Engineer: The target is a pentapeptide repeat-containing protein from Cyanophyceae.

Target sequence: MADLSRANLSGANFRRADVSDVILCEANLNKADLRGVNLRANLFGANLSEANLSGADLSTADIREVNLSGANLENIKWDDETRWPDPTEVAKAKNIPEALKQQLGIIDTSPARG

Starting minibinder: SRELRKKAYQALTEKIQELGFGQDAGIIIAAVMRFDKYLEEGDIEKLREEIKKALEEDLDEIEGLTEENIDELIDAFLEGYREELKSQ

Structure prediction before any mutation:
Amino acid sequence: MADLSRANLSGANFRRADVSDVILCEANLNKADLRGVNLRANLFGANLSEANLSGADLSTADIREVNLSGANLENIKWDDETRWPDPTEVAKAKNIPEALKQQLGIIDTSPARG
Amino acid sequence: SRELRKKAYQALTEKIQELGFGQDAGIIIAAVMRFDKYLEEGDIEKLREEIKKALEEDLDEIEGLTEENIDELIDAFLEGYREELKSQ
Repeated sequence: MADLSRANLSGANFRRADVSDVILCEANLNKADLRGVNLRANLFGANLSEANLSGADLSTADIREVNLSGANLENIKWDDETRWPDPTEVAKAKNIPEALKQQLGIIDTSPARG
Repeated sequence: SRELRKKAYQALTEKIQELGFGQDAGIIIAAVMRFDKYLEEGDIEKLREEIKKALEEDLDEIEGLTEENIDELIDAFLEGYREELKSQ
């Protein structure tokens, strides 16, 4: 089993990678390309700021304490075993699926035009 | 066992950065992960052959990768593994 704890993977391309069951605790994945990647992994405390997670599979992943500021969450997959950081951190991401917002109680306060 | 190979992957990641392949780290690490089971089987030659084959199949995604660089990456990984065994 791979242990990449605290690895510097900023900007890394993971396209076509399968990183299931990998330990990525506290890894720096800032701006990484993770589109469509199998991320059924331990990401506790990782930095995913500005990472592109579009279409990634986070089922069973541990993403508690993860920095999601600016991360693209379009079309991600997750399940009831996925462990999320505080909803206020998730709210800093982009393109958050509506079902996820509802599950986590994230309120989109974008002003309505009236 | 399927215990963590922390020193092996740490050494691999450091070598990736040293050689300037940081942008391709995910692809390289994934290739190694597919075959690290051969460490438990003690078949180091098979592990090297399969990793080289996998990385050569992905060469169009990793600009500047050479057979020498692939050997350097594998050597770093194996040295990290040997260091891990010594710390037992």

All structures and binding effects here are computed, with nothing measured in a laboratory.

What happens when the binder takes p.Arg5Ser, p.Thr13Ile and p.Met33Arg?

Analyst: The mutant scores level with the starting design, which remains the parent. In helix 2, Arg33 keeps methionine's packing against target Ala2 and Val22 and adds hydrogen bonds to the backbone of target Asp18 and Ser20. Burying part of a charged side chain may offset that gain. Binder positions 5 and 13 only graze the target, before and after.

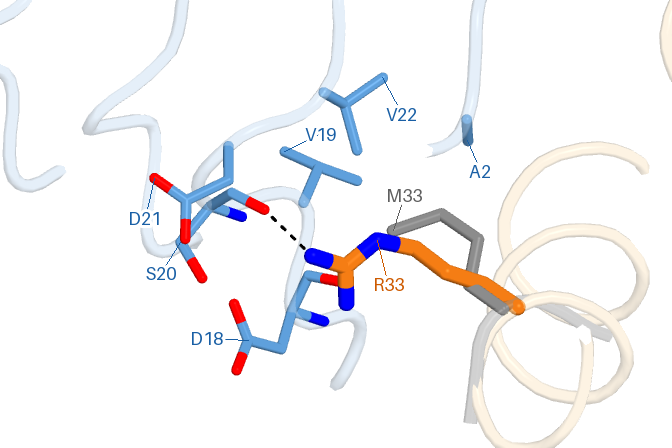
The binder's p.Met33Arg near target Ala2, Asp18, Ser20 and Val22, with the old side chain gray, the new one orange and target residues blue. These views use one predicted model apiece and draw its polar contacts as dashes; the text goes by what most predictions agree on, which may be fewer bonds.

Engineer: What about p.Gln23Glu with p.Met33Ile?

Analyst: This mutant is predicted to bind far more tightly and becomes the parent. Binder loop residue 23 keeps its backbone hydrogen bond to target Asn13, while Ile33 retains target Ala2 but loses Val22. A stiffer hydrophobic side chain may suit that small nonpolar surface, but the contacts don't explain so large a gain, and either substitution could be responsible.

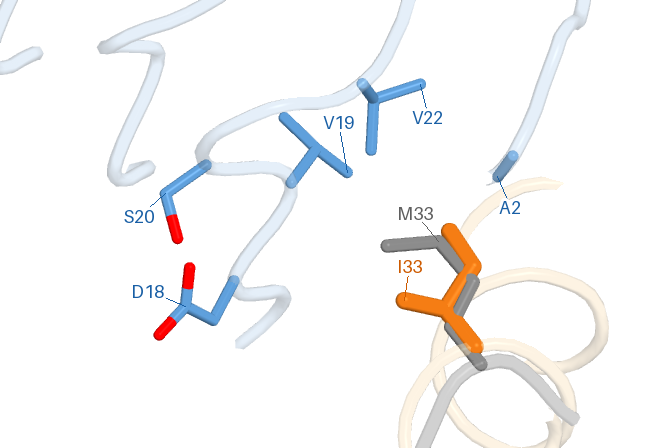
The binder's p.Met33Ile beside target Ala2, Val19 and Val22.

Engineer: How do p.Tyr9Trp and p.Gly26Arg fare?

Analyst: They score far below the parent, with no reliable placement on the target. In the parent, Tyr9 of helix 1 rests on target Ala2 and Leu4, and Gly26 of helix 2 makes a backbone hydrogen bond with target Asn13. Both replacements are larger, so crowding is plausible, particularly where glycine lets the backbones approach closely.

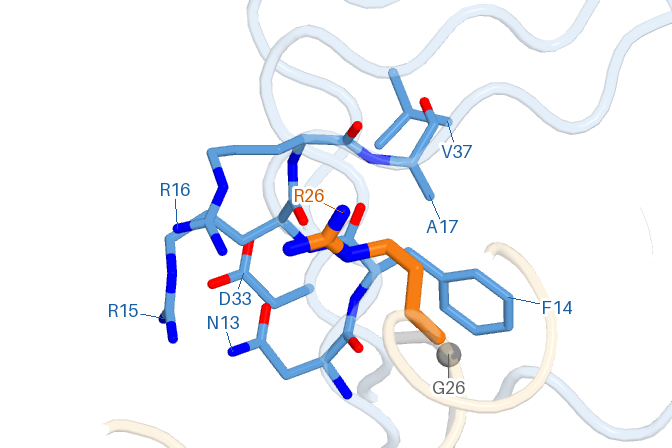
The binder's p.Gly26Arg, overlaid on the parent's pose, near target Asn13, Phe14, Arg15 and Arg16.

Engineer: And p.Thr13Ile together with p.Ala30Met?

Analyst: Predicted binding is weaker, so the parent stays. Binder residue 13 still only brushes the target. In helix 2, Ala30 sits against target Ala17, whereas Met30 reaches target Val19 instead. Binder Arg5 also loses its backbone bond to target Met1, and binder Glu61 its salt bridge to target Arg16. The longer methionine may shift the binder, though it isn't tested alone.

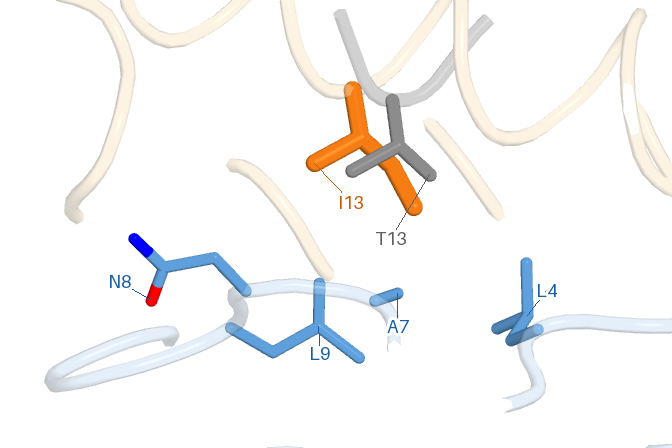
The binder's p.Thr13Ile near target Leu4, Ala7, Asn8 and Leu9.

Engineer: Suppose p.Thr13Ile is paired with p.Lys6Phe.

Analyst: That pair scores above the parent and is carried forward. In helix 1, Ile13 now packs against target Leu9, which threonine hardly reaches, and Phe6 lies against target Asp3 as lysine does. Binder Ile33 also picks up target Val22. Better hydrophobic contact could explain the gain, but the earlier Ile13 mutants show no such packing, so isoleucine can't take sole credit.

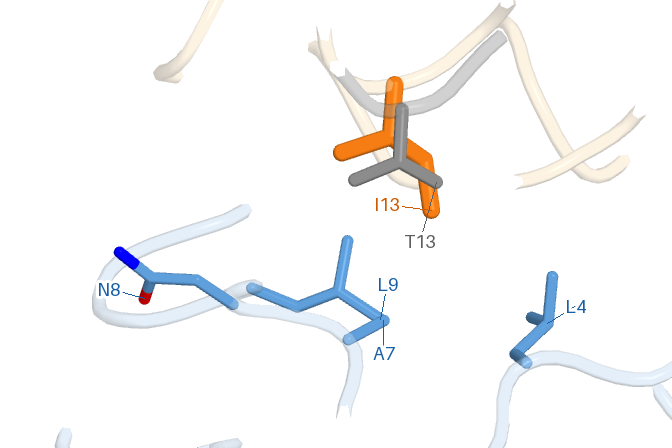
The binder's p.Thr13Ile with target Leu4, Ala7, Asn8 and Leu9 alongside.

Engineer: What comes of p.Glu40Pro and p.Asp58Met?

Analyst: The score is essentially unchanged, and the parent is kept. Binder Glu40, in helix 2, only skims target Met1, and proline makes no lasting contact. Neither aspartate nor methionine at position 58 of helix 3 engages the target consistently. Binder Ile27 gains packing on target Phe14, without evident benefit.

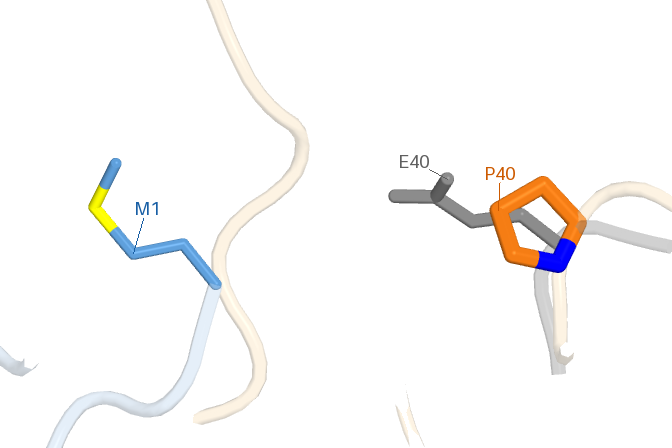
The binder's p.Glu40Pro near target Met1.

Engineer: How about p.Phe6His with p.Asp58Glu?

Analyst: Predicted binding stays about the same, so neither is adopted. Binder His6 keeps the packing on target Asp3 and adds a hydrogen bond to its backbone. The longer Glu58 forms salt bridges with target Arg15 and Arg16, and binder Ile27 contacts that Arg15 too. Such polar pairings may gain little because they replace good interactions with water.

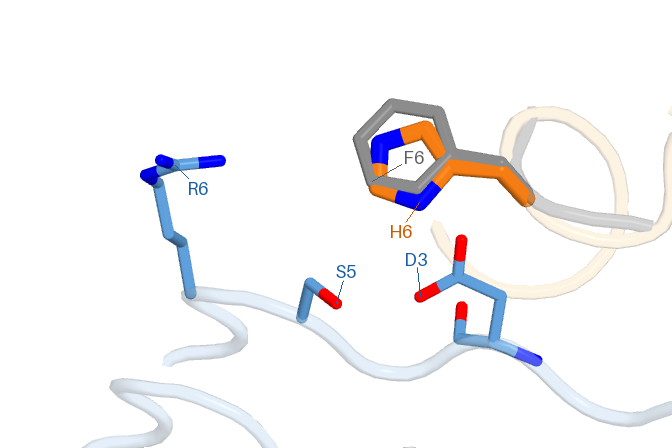
The binder's p.Phe6His beside target Asp3, Ser5 and Arg6.

Engineer: What do p.Arg2Glu and p.Glu23Phe do?

Analyst: The mutant ties with the parent, which stays. Near the binder's N-terminus, residue 2 trades faint contact with target Asp3 and Ile23 for faint contact with target Met1. Binder Phe23 preserves the backbone bond to target Asn13 and also packs against it. A bond between backbones needs no particular side chain, which may explain the tolerance.

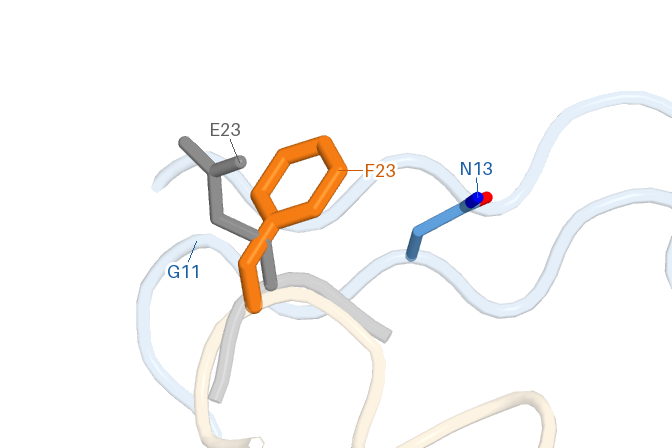
The binder's p.Glu23Phe near target Gly11 and Asn13.

Engineer: And the combination of p.Tyr9His, p.Ile13Phe and p.Glu23Ser?

Analyst: It falls far below the parent in score, and its position on the target is uncertain. The parent uses Tyr9 to cover target Ala2 and Leu4, Ile13 to meet target Leu9, and the Glu23 backbone to bond with target Asn13. Histidine offers less nonpolar surface than tyrosine, and phenylalanine may be too bulky, but the three effects can't be separated.

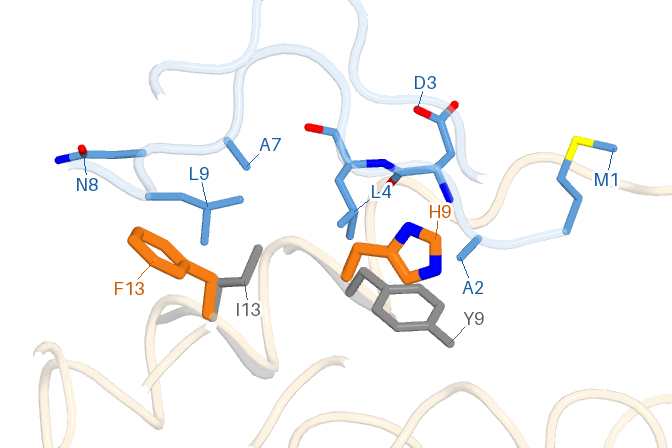
The binder's p.Tyr9His and p.Ile13Phe, overlaid on the parent's pose, near target Ala2, Leu4 and Leu9.

Engineer: Where do p.Gln17His, p.Gly22Ala and p.Leu59Lys lead?

Analyst: To tighter predicted binding, and this mutant becomes the parent. In helix 1, His17 keeps glutamine's hydrogen bond to the backbone of target Asn8 and adds packing against that residue, as a flat polar ring can. Binder loop residue 22 still just brushes target Ala12, and residue 59 in helix 3 has no persistent contact. Histidine makes the visible difference, though the others could help through the binder's own fold.

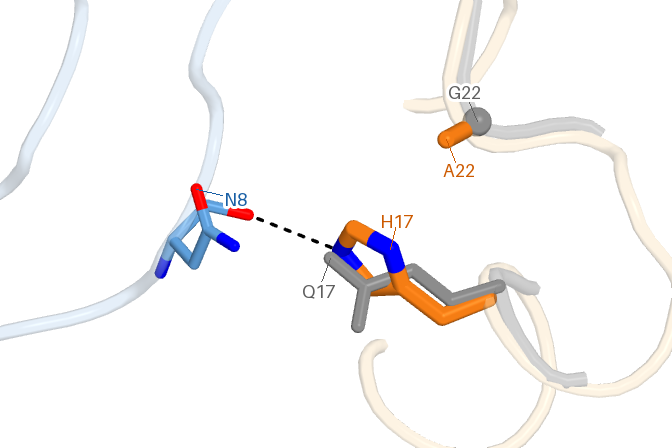
The binder's p.Gln17His and p.Gly22Ala, shown with target Asn8.

Engineer: What is the effect of p.Arg5Val and p.Ile33Ala?

Analyst: Binding is predicted to be much weaker, and both are dropped. Binder Arg5 makes backbone hydrogen bonds with target Met1 and Asp3, whereas Val5 only grazes the target. Ala33 scarcely reaches target Ala2, which isoleucine packs against. Binder Glu3 and Leu4 also lose their hold on target Met1. Either substitution could be loosening the grip on the target's N-terminus.

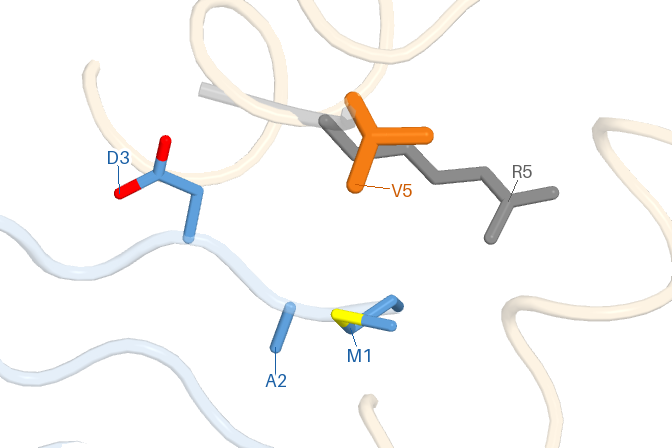
The binder's p.Arg5Val beside target Met1, Ala2 and Asp3.

Engineer: How does the binder respond to p.Glu3Asn and p.Ile29Pro?

Analyst: It scores well below the parent, which is retained. Binder Asn3 keeps the backbone bond to target Met1, but Pro29 gives up isoleucine's packing on target Leu4. Binder Ile13 gains contact with that leucine, while binder Arg5 loses its bond to target Asp3. Proline lacks the amide hydrogen a helix needs and may distort helix 2, making it the likelier cause.

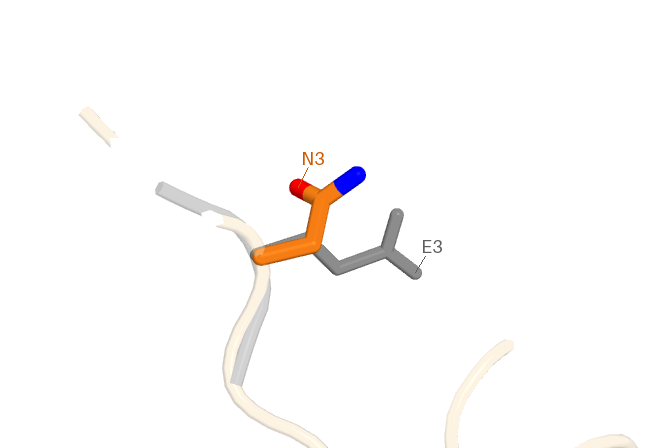
The binder's p.Glu3Asn, with no target residue near enough to be drawn.

Engineer: What about p.Leu4Arg plus p.Glu61Ile?

Analyst: There is no real change in score, so the parent stands. Binder Leu4 packs on target Met1, while Arg4 lies against target Ile23, perhaps exchanging one nonpolar contact for another through its long hydrocarbon stem. Binder loop residue 61 has no stable target contact as either glutamate or isoleucine.

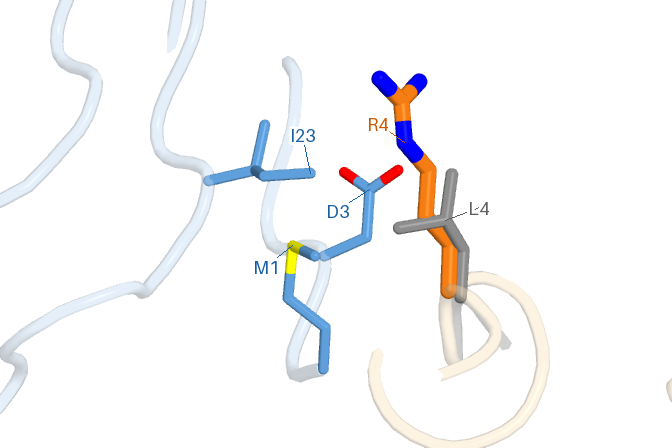
The binder's p.Leu4Arg near target Met1, Asp3 and Ile23.

Engineer: And p.Arg5Tyr, p.Phe6Ser and p.Gly26Ala?

Analyst: The prediction is for far weaker binding, and none is kept. Binder Tyr5 loses the backbone bonds to target Met1 and Asp3, though Ser6 still touches the latter. Ala26 packs on target Phe14 but lacks glycine's bond to target Asn13, and neighboring binder Ile27 loses both its bond and its packing there. Even a methyl group may hold the backbones apart, although the damage around binder residue 5 could matter as much.

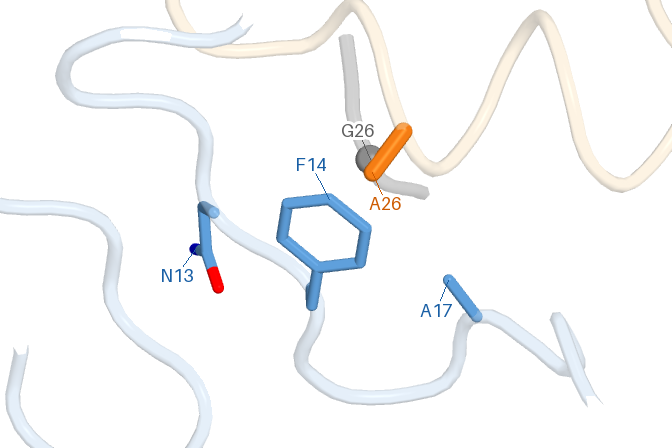
The binder's p.Gly26Ala beside target Asn13, Phe14 and Ala17.

Engineer: How do p.Ile33Leu and p.Glu67Asp compare?

Analyst: They score on a par with the parent and aren't carried forward. Binder Leu33 packs on target Val19 and Val22 in place of Ala2, and binder Ile13 gains target Leu4. The nonpolar patch seems to accept either isomer. Binder residue 67, in helix 4, makes no sustained contact in either form.

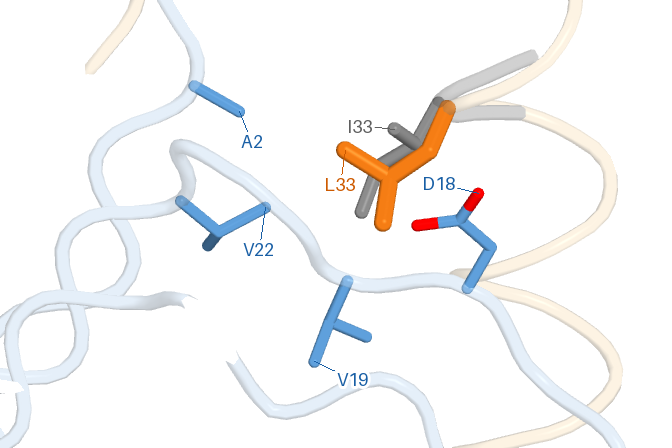
The binder's p.Ile33Leu among target Ala2, Val19 and Val22.

Engineer: What happens with p.Tyr9Trp and p.Glu23Leu?

Analyst: The mutant scores far below the parent. Binder Trp9 still packs on target Ala2 and Leu4, and Leu23 keeps the bond to target Asn13 while adding contact with target Gly11. Binder Ile13 also gains target Leu4, but the backbone bonds from binder Glu3 and Arg5 to the target's N-terminus disappear. Since position 23 tolerates phenylalanine and both Trp9 mutants fare badly, the larger ring is the likelier problem.

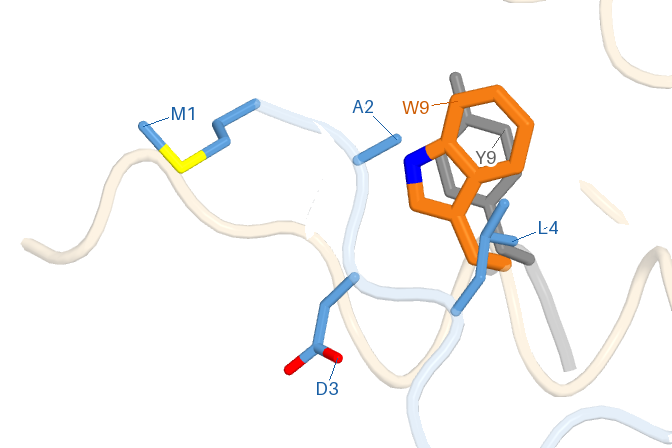
The binder's p.Tyr9Trp next to target Met1, Ala2, Asp3 and Leu4.

Engineer: Which design is best overall?

Analyst: The current parent, carrying p.Lys6Phe, p.Thr13Ile, p.Gln17His, p.Gly22Ala, p.Gln23Glu, p.Met33Ile and p.Leu59Lys. It scores far above the starting design, and its interface is predicted with confidence.

Its sequence: SRELRFKAYQALIEKIHELGFAEDAGIIIAAVIRFDKYLEEGDIEKLREEIKKALEEDKDEIEGLTEENIDELIDAFLEGYREELKSQ

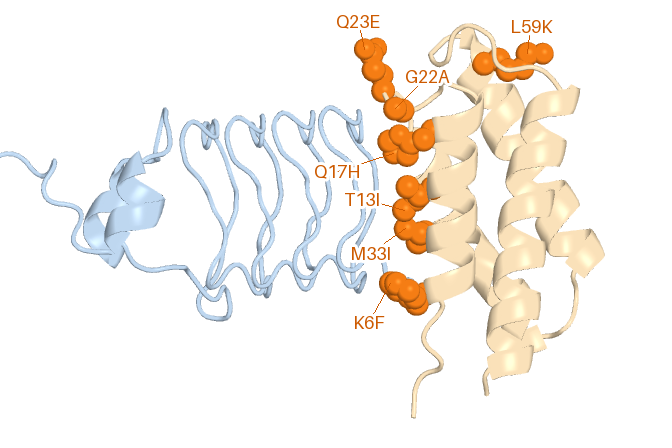
The final complex, with the target pale blue, the binder pale orange and side chains that differ from the start as orange spheres.

Engineer: So what does this target want from a binder?

Analyst: The predictions favor two sets of backbone hydrogen bonds: binder residues 3 and 5 with the target's Met1 to Asp3 stretch, and binder residues 23, 26 and 27 with target Asn13. Position 23 accepts quite different side chains, while 26 appears to need glycine.

Between these anchors, they favor closely fitted packing: binder Tyr9 over target Ala2 and Leu4, Ile29 on target Leu4, a small Ala30 against target Ala17, and isoleucine or leucine at 33. Phenylalanine or histidine at binder position 6 suits target Asp3, Ile13 can reach target Leu9, and His17 both bonds to and packs on target Asn8.

They argue against enlarging binder positions 9, 26 or 30, shrinking 33 to alanine, placing proline at 29, or disturbing the backbone pairing at 5, although each warning comes from combined substitutions. Extra salt bridges to target Arg15 and Arg16 bring no clear predicted gain.